How can a small protein grip a surface where oily side chains lie close to both acids and bases? That is the problem posed by this site on a DUF1828 domain-containing protein from Rhodospirillales. The binder is a helical miniprotein of 63 residues. All structures and binding effects described here come from computation, with none measured at the bench.

Target sequence: MNGHQTETVGLRMVAEEVARTLAVATHAPEGSFIKTPLMYPGGSAVVVMIAQAPGGRYLVSDMGQAQDEADLMCAAPTFAHVAPRVAERNGVAFDRRAFFVVEVMREQLVGAVATIAGCSQEAVQITALKIAEARTNDAADLLYRRLAHVFTPARVARDAEIPGASTTRWHVTALVTVDGRPAVYDPVSSHPTAIAAAVTKYFDLAQLDTPPHRIAVVKSKAALGTRLGVIAGAARVVEDSVPDSTLERLARAA

Starting binder: MDELFRELMRAVREGESREEKVEIVRRMAEEDPEIAEEVDEILSEDPDGLGRIVIWLFYYLLA

Structure prediction before any mutation:
């Protein structure tokens, strides 16, 4: 009796199909476009143009796609510093807002496309990371500068880590020590995830034998809504509009 | 010029109409007489020569 066996799609056939679909070419009078498997942080695929020049040579370029991605992120100034360094490291040109190489031989085209696509993607990726770090740190930077003014820089440790009762090491924006008692200050956004993370940290710190003062600095108590009570159970909550003298008193409170 | 070139690169990349690409090239030619001369020469040789114009512009402005 012959049993029916479904032929198993072999790894070689699957891998060949994957390889064939990683890149797609499309064509226009100006040149051909390779949609690569690389993705910008915004989710768009990196596309590279190949254009034919006289003498059997080629131009390969991202056609300003990386620049346009950076502009959509409102990151053009940062991108302007990043892109030339990426180009230099990879032996390609960046000028007039485009990555490109000229006089490419036919035999070099695969490598040129891969290099241009890589540069285009990398420049946007680095730019996105720098912008994300800057935005994350803006409120923390402002709060630190206020505290350093009030307490002097010698008394304020920026970006400190302290252990909670759970033994978890918590990051705090600023750790101030006055009269031998620590106080921790953090900016807390009104986003529910940020509030939940802050409450968890402050609760764990509150369980220490000698708990630090815990001060959550928010833009608006009203924006916290009903979650204000949750934070206030674990920390002192103040708006960032309070005077510096209020920040000082909170660290000195018994 | 740099903004016009960026507009052209985007129009080519996104497959915009011939008419839209020609308008961008016309504005570039208003700013740079050498572009105007080369555009006229290419079109006199090949009325469908937009592809050649775009390639020439890339070499002229990028190289």
């Amino acid at each position: 009796m012959n049993g029916h066996q479904t032929e198993t799609v072999g790894l070689r056939m699957v891998a060949e199909e994957v390889a064939r679909t990683l890149a797609v070419a499309t064509h226009a009078p100006e040149g051909s476009f390779i949609k690569t498997p690389l993705m910008y942080p915004g989710g768009s695929a990196v596309v590279v143009m190949i254009a034919q020049a006289p003498g059997g040579r080629y131009l390969v370029s991202d056609m300003g796609q990386a620049q346009d991605e950076a502009d959509l992120m409102c990151a053009a100034p940062t991108f302007a510093h990043v892109a030339p360094r990426v180009a230099e490291r990879n032996g390609v040109a960046f000028d007039r807002r485009a990555f490109f190489v000229v006089e490419v031989m036919r035999e070099q085209l695969v490598g040129a496309v891969a290099t241009i696509a890589g540069c285009s993607q990398e420049a946007v990726q680095i730019t996105a990371l720098k912008i994300a770090e800057a935005r994350t740190n803006d409120a923390a930077d402002l709060l630190y500068r206020r505290l350093a003014h009030v307490f002097t820089p010698a008394r304020v440790a920026r970006d400190a880590e302290i252990p909670g009762a759970s033994t978890t090491r918590w990051h705090v924006t600023a750790l101030v020590t006055v009269d031998g008692r620590p106080a921790v200050y953090d900016p807390v956004s009104s986003h529910p995830t940020a509030i939940a993370a802050a409450v968890t940290k402050y609760f764990d710190l509150a369980q220490l034998d000698t708990p630090p003062h815990r001060i959550a600095v928010v833009k608006s108590k009203a924006a916290l809504g009903t979650r204000l009570g949750v934070i206030a159970g674990a920390a002192r909550v103040v708006e960032d509009s309070v005077p510096d003298s209020t920040l000082e008193r909170l660290a000195r409170a018994a | 010029m740099d903004e016009l070139f960026r507009e052209l690169m985007r129009a080519v990349r996104e497959g915009e109409s011939r008419e839209e690409k020609v308008e961008i090239v016309r504005r570039m030619a208003e700013e740079d007489p050498e572009i105007a001369e080369e555009v006229d020469e290419i079109l006199s040789e090949d009325p469908d020569g937009l592809g050649r114009i775009v390639i020439w512009l890339f070499y002229y402005l990028l190289a």

The target's strands display the hydrophobic F33, M49, L59 and F100, while its loops supply M63, the acidic E30 and the basic R96 and R97. A helix adds two more acids, D68 and D71. The binder meets this surface mainly with helices 1 and 4. Each variant is built on, and compared with, the best design so far, called the parent.

## Variant 1: V12L

Q: What does V12L, a slightly larger side chain in helix 1, do?

A: It is predicted to be harmful, so the parent stays. Binder V12 rests against target E30, F33 and M63. Leucine keeps the first two but loses M63, suggesting that valine's compact, branched shape fits better here.

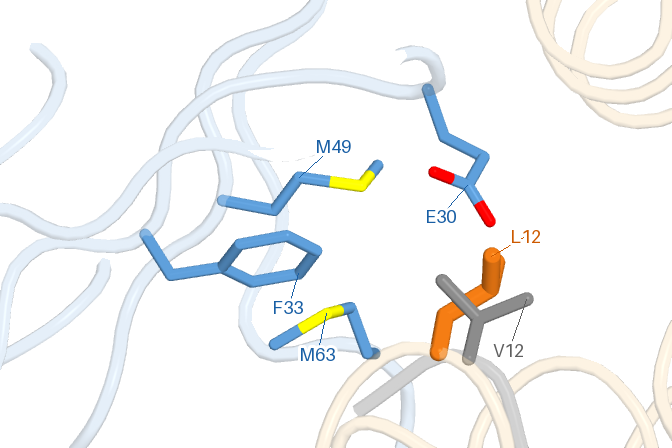
V12L beside target E30, F33, M49 and M63, with the old side chain gray, the new one orange and target residues blue. Only one of the repeated predictions is pictured each time, with dashes for its possible hydrogen bonds; a bond that most other predictions lack is treated as absent in the text.

## Variant 2: D2Y+F58D+L61Y

Q: How does the binder take D2Y+F58D+L61Y?

A: The trio is predicted to be very harmful and is dropped. In the parent, D2 and L61 hold target R96, while F58 covers target M49, L59 and M63. The variant has no reliable bound structure. An acid on that oily patch is a plausible cause, though the mutations cannot be separated.

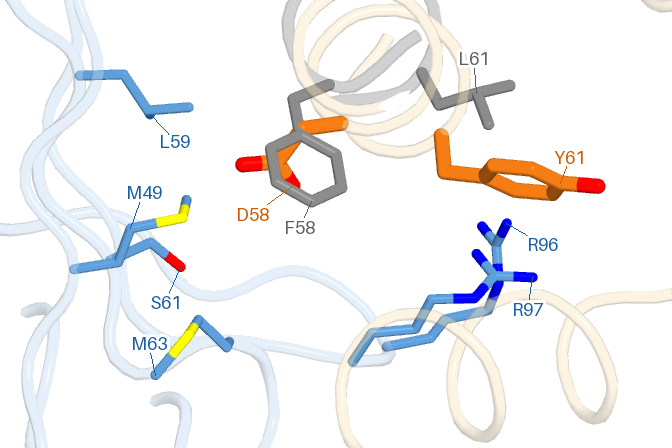
F58D and L61Y near target M49, L59, M63 and R96.

## Variant 3: K21M+V54L

Q: What about K21M+V54L, in helices 2 and 4?

A: This pair is predicted to be severely harmful, and the parent stands. Binder K21 forms a salt bridge with target E30, which V54 also touches. Methionine cannot supply that charge, and leucine changes the shape nearby, but without a trustworthy model of the complex neither can be singled out.

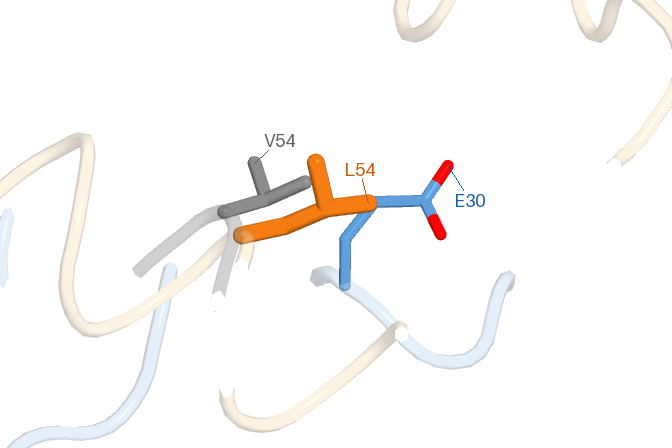
V54L next to target E30.

## Variant 4: F58T

Q: What happens with F58T alone in helix 4?

A: The mutation is predicted to be very harmful and is discarded. The binder can no longer be placed with confidence. Threonine is probably too small and polar to replace a ring lying across target M49, L59 and M63.

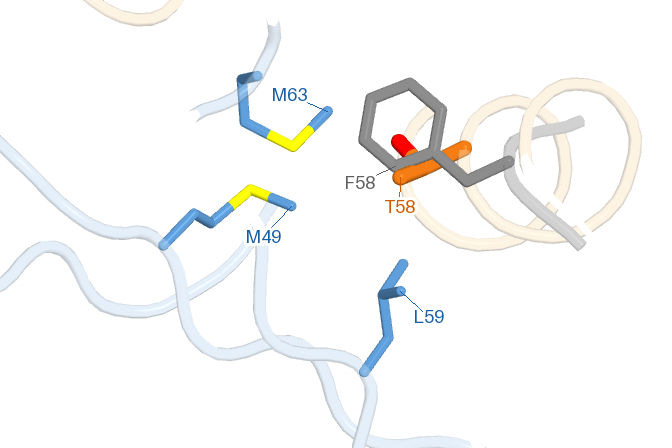
F58T facing target M49, L59 and M63.

## Variant 5: R13P+I55S

Q: How does R13P+I55S fare?

A: It is predicted to be highly harmful, leaving the parent in place. Binder R13 pairs with target D68 and hydrogen-bonds to the backbone of M63, while I55 touches target A51. No dependable binding mode emerges. Proline removes the charge and may distort helix 1, and serine offers less hydrophobic surface, so either could contribute.

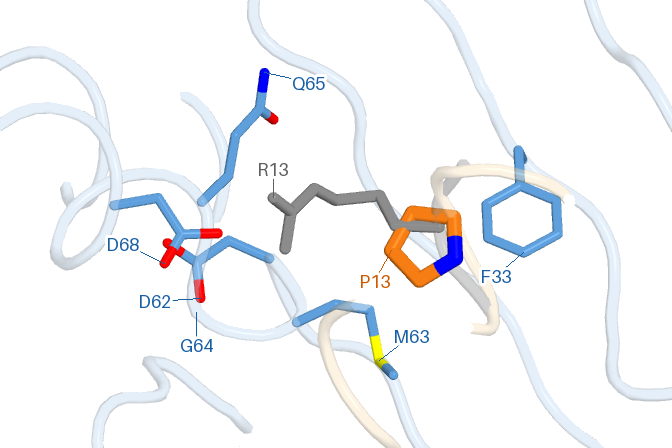
R13P near target M63, Q65 and D68.

## Variant 6: R6Y+I55Q

Q: What comes of R6Y+I55Q, in helices 1 and 4?

A: The pair is predicted to be helpful, and this variant becomes the parent. Binder R6 forms salt bridges with target D68 and D71 but sits near the positive R97. Tyrosine hydrogen-bonds to both acids and lies against Q67 and R97, presumably easing the repulsion.

At binder position 55, glutamine trades contact with target A51 for hydrogen bonds to the backbone of P29 and E30. Either mutation could drive the gain, which comes even as binder E14 approaches the like-charged target D68.

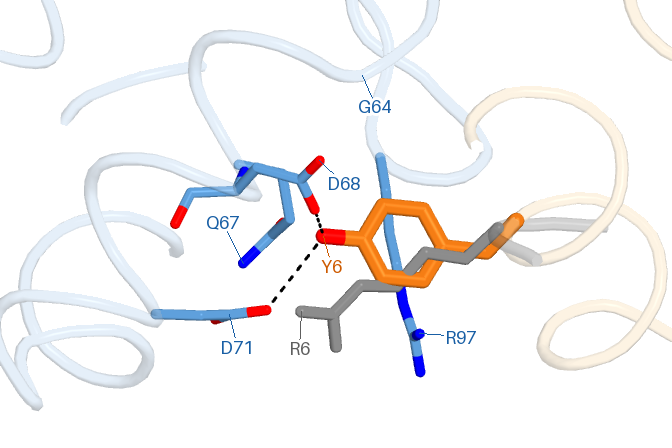
R6Y among target Q67, D68, D71 and R97.

## Variant 7: E3N+R10I+V54K

Q: Where does E3N+R10I+V54K lead?

A: This set is predicted to be very harmful and is not kept. It removes the charges behind two salt bridges, binder E3 to target R97 and binder R10 to target D68, and puts lysine where V54 meets target E30. The resulting complex is too uncertain to show which change matters most.

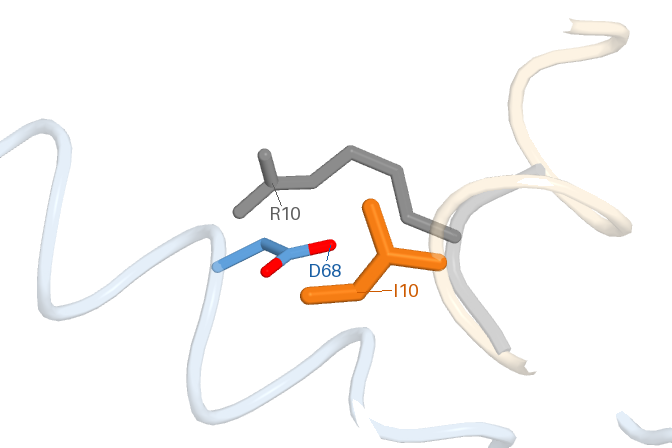
R10I opposite target D68.

## Variant 8: Y6R+V54I+Q55T

Q: What is the effect of Y6R+V54I+Q55T?

A: Together they are predicted to be harmful, so the parent remains. Arginine regains its salt bridges to target D68 and D71, along with its awkward proximity to R97. Binder T55 keeps a hydrogen bond to the target's E30 backbone but loses P29, and I54 still touches E30. The contacts point toward positions 6 and 55 without deciding between them.

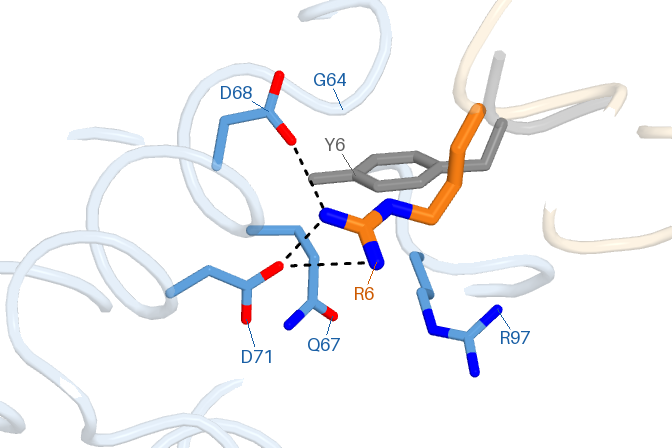
Y6R beside target D68, D71 and R97.

## Variant 9: L61M

Q: Does L61M, near the end of helix 4, matter?

A: It is predicted to be harmless, with no clear gain, and leucine stays. Both residues lie against target R96 and hydrogen-bond to it through their backbone, so they appear to do the same job.

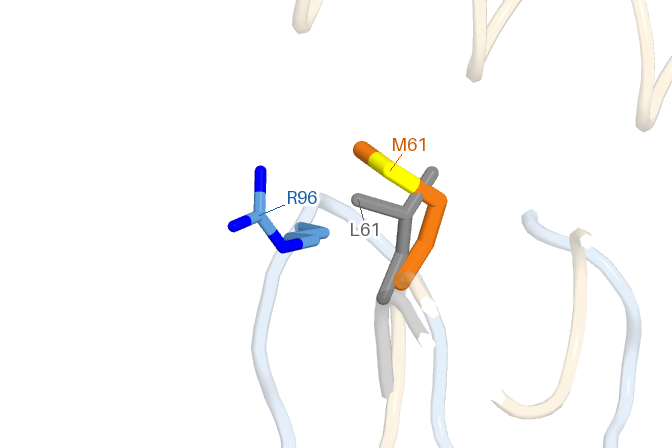
L61M alongside target R96.

## Variant 10: Y6D+E14K

Q: How does helix 1 respond to Y6D+E14K?

A: The combination is predicted to be harmful and is set aside. Binder D6 gains a salt bridge to target R97, but binder E3 loses its own. The aspartate also sits near target D68 and gives up tyrosine's hydrogen bonds. These costs may outweigh any relief from replacing binder E14, also near D68, with a lysine that finds no lasting partner.

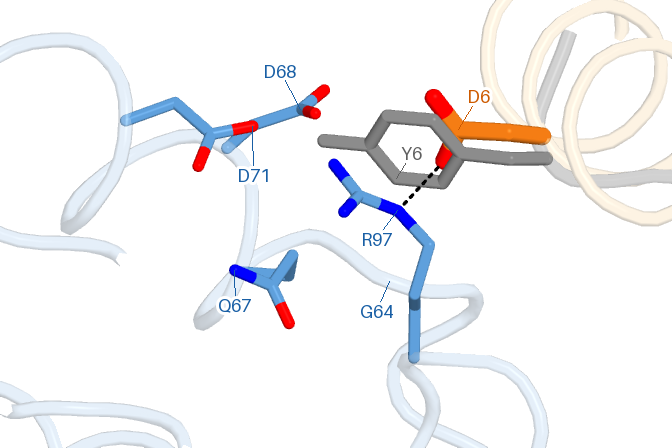
Y6D among target Q67, D68, D71 and R97.

## Variant 11: L61E

Q: What does a negative charge from L61E do?

A: The change is predicted to be harmless but no improvement, so it is not adopted. Glutamate keeps the backbone hydrogen bond to target R96 and replaces packing with a salt bridge. That bond needs no particular side chain, which may explain why leucine, methionine and glutamate perform alike.

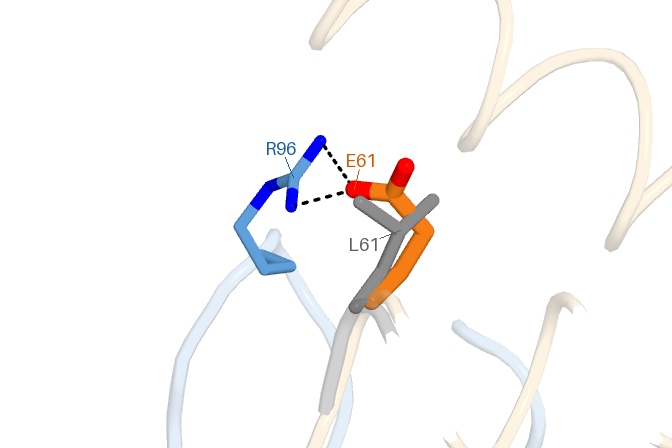
L61E next to target R96.

## Variant 12: F58L

Q: What follows from F58L?

A: This mutation is predicted to be helpful and joins the parent. Phenylalanine touches target M49, L59 and M63, whereas leucine keeps only M63, but binder V12 now reaches M49 and M63. A smaller hydrophobic residue may let the helices settle more snugly, while retaining the oily bulk that threonine lacks.

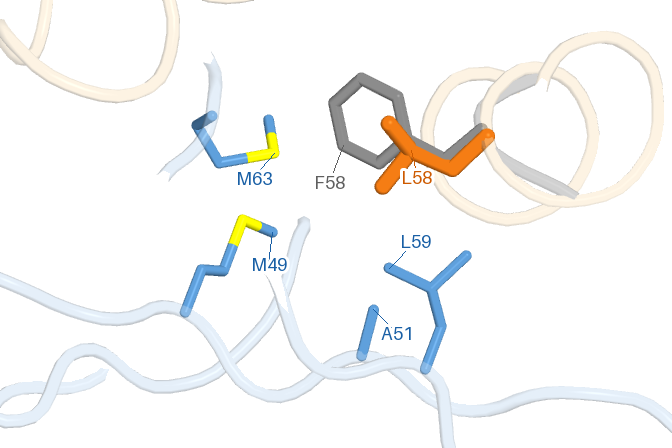
F58L facing target M49, A51, L59 and M63.

## Variant 13: L61M with L58

Q: How does L61M behave in this new parent?

A: Again it is predicted to be harmless, and it is not carried forward. The hold on target R96 is unchanged. Binder L58 picks up target M49, and Y59 hydrogen-bonds to target E103, yet these added contacts bring no clear benefit.

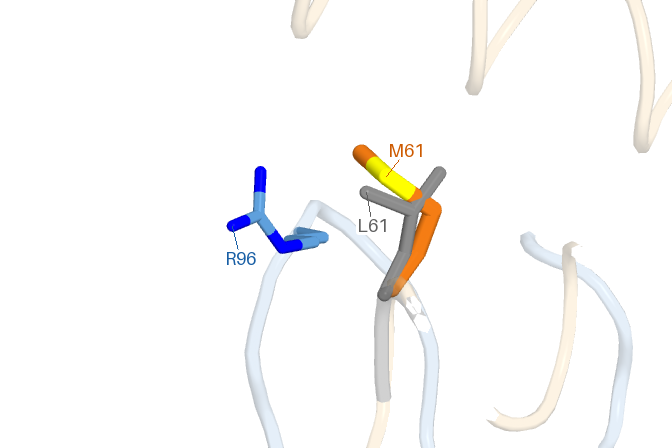
L61M beside target R96.

## Variant 14: V54I

Q: What does V54I do on its own?

A: It is predicted to be harmless, an essentially neutral swap, and valine is retained. Either side chain leans on target E30, so there seems to be room for an extra carbon. This hints that the other mutations account for the loss in variant 8, although the parent differs.

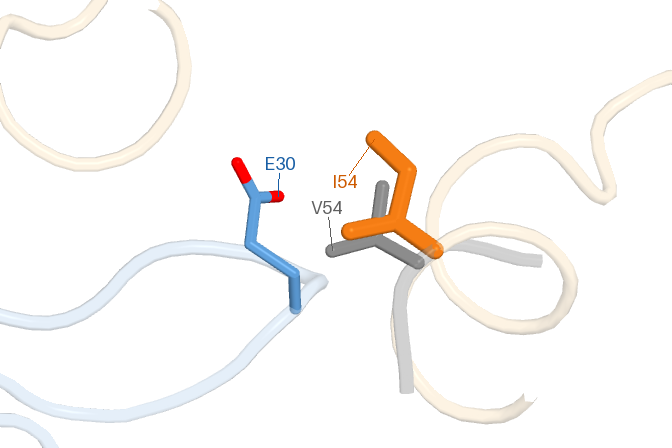
V54I alongside target E30.

## Variant 15: R10T+L50R

Q: How does R10T+L50R turn out?

A: The pair is predicted to be very harmful and is rejected. Threonine loses binder R10's salt bridge to target D68. Binder L50 only grazes target E30, and arginine there forms no stable contact. Binder Q55 also loses its hydrogen bond to the E30 backbone. The missing salt bridge is a likely contributor, but R10 is never mutated alone.

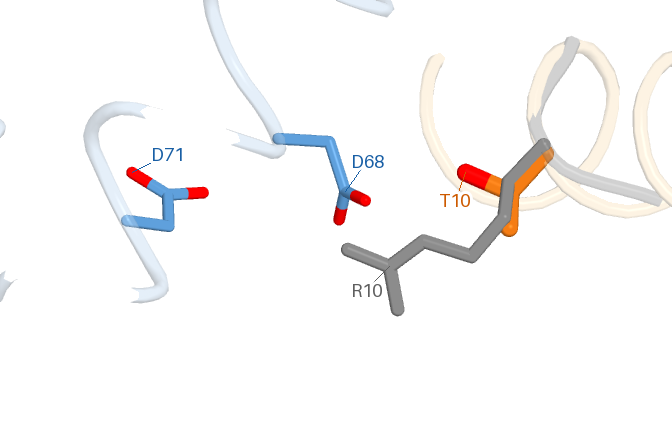
R10T near target D68 and D71.

## Variant 16: Q55R+Y59Q+L62F

Q: What does Q55R+Y59Q+L62F do along helix 4?

A: The set is predicted to be helpful, and all three mutations enter the parent. Binder R55 leaves target E30, hydrogen-bonding to the P29 backbone and lying against Q52. Q59 preserves tyrosine's contact with target P54. F62 keeps target L59 and F100 while exchanging R96 for A98, and binder L58 now reaches target L59. Fuller coverage of the hydrophobic strands may explain the gain, but no single mutation can be credited.

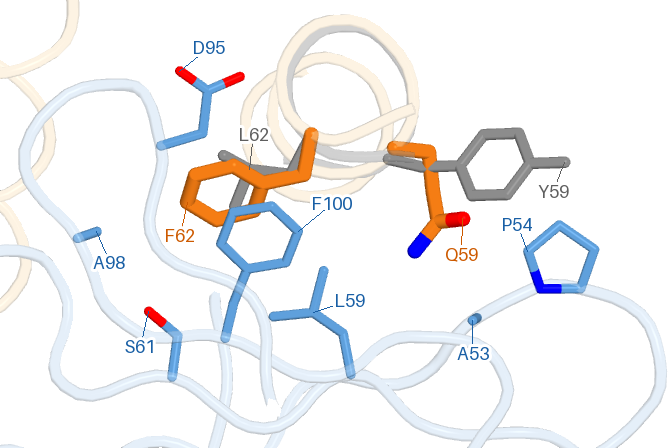
L62F and Y59Q near target P54, L59, A98 and F100.

## Variant 17: R13Y

Q: What is the result of R13Y in helix 1?

A: It is predicted to be severely harmful, so arginine stays. Binder R13 bonds to the target's M63 backbone, rests on Q65 and pairs with D68. With tyrosine, no convincing complex appears, probably because a rigid, neutral ring cannot reproduce that mix of reach, charge and hydrogen bonding.

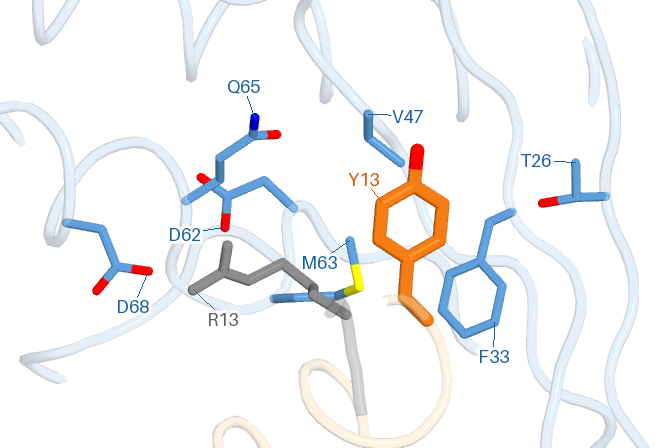
R13Y near target F33, M63, Q65 and D68.

## What this target wants

The best design is variant 16, which carries R6Y+I55R+F58L+Y59Q+L62F. It is predicted to be a far better binder than the start, with a confidently modelled interface.

Final binder: MDELFYELMRAVREGESREEKVEIVRRMAEEDPEIAEEVDEILSEDPDGLGRIVRWLLQYLFA

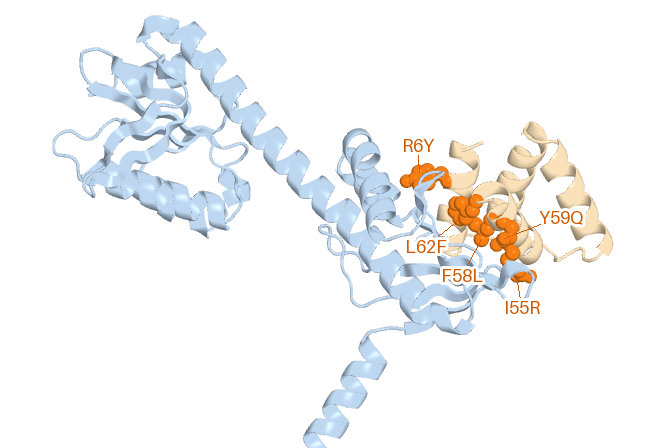
The final complex, with the target pale blue, the binder pale orange and side chains that differ from the start as orange spheres.

Along helix 1, the predictions favor arginine at 13, and probably at 10, to meet target D68. Position 6 lies between the target's acids and R97, where a neutral, hydrogen-bonding tyrosine appears preferable to either charge, although it is only tested alongside other mutations. Binder D2, E3 and K21 keep salt bridges to target R96, R97 and E30, respectively.

Over the hydrophobic patch, the models favor fit over sheer size, with valine at 12 and leucine at 58. Phenylalanine at 62 is favored as part of a set with glutamine at 59 and an arginine at 55 that bonds to the target's backbone. Position 61 tolerates methionine or glutamate, and 54 accepts isoleucine.

The predictions argue against a small polar residue at 58, leucine at 12, replacing R13, and combinations that strip away the charges facing target D68 and E30.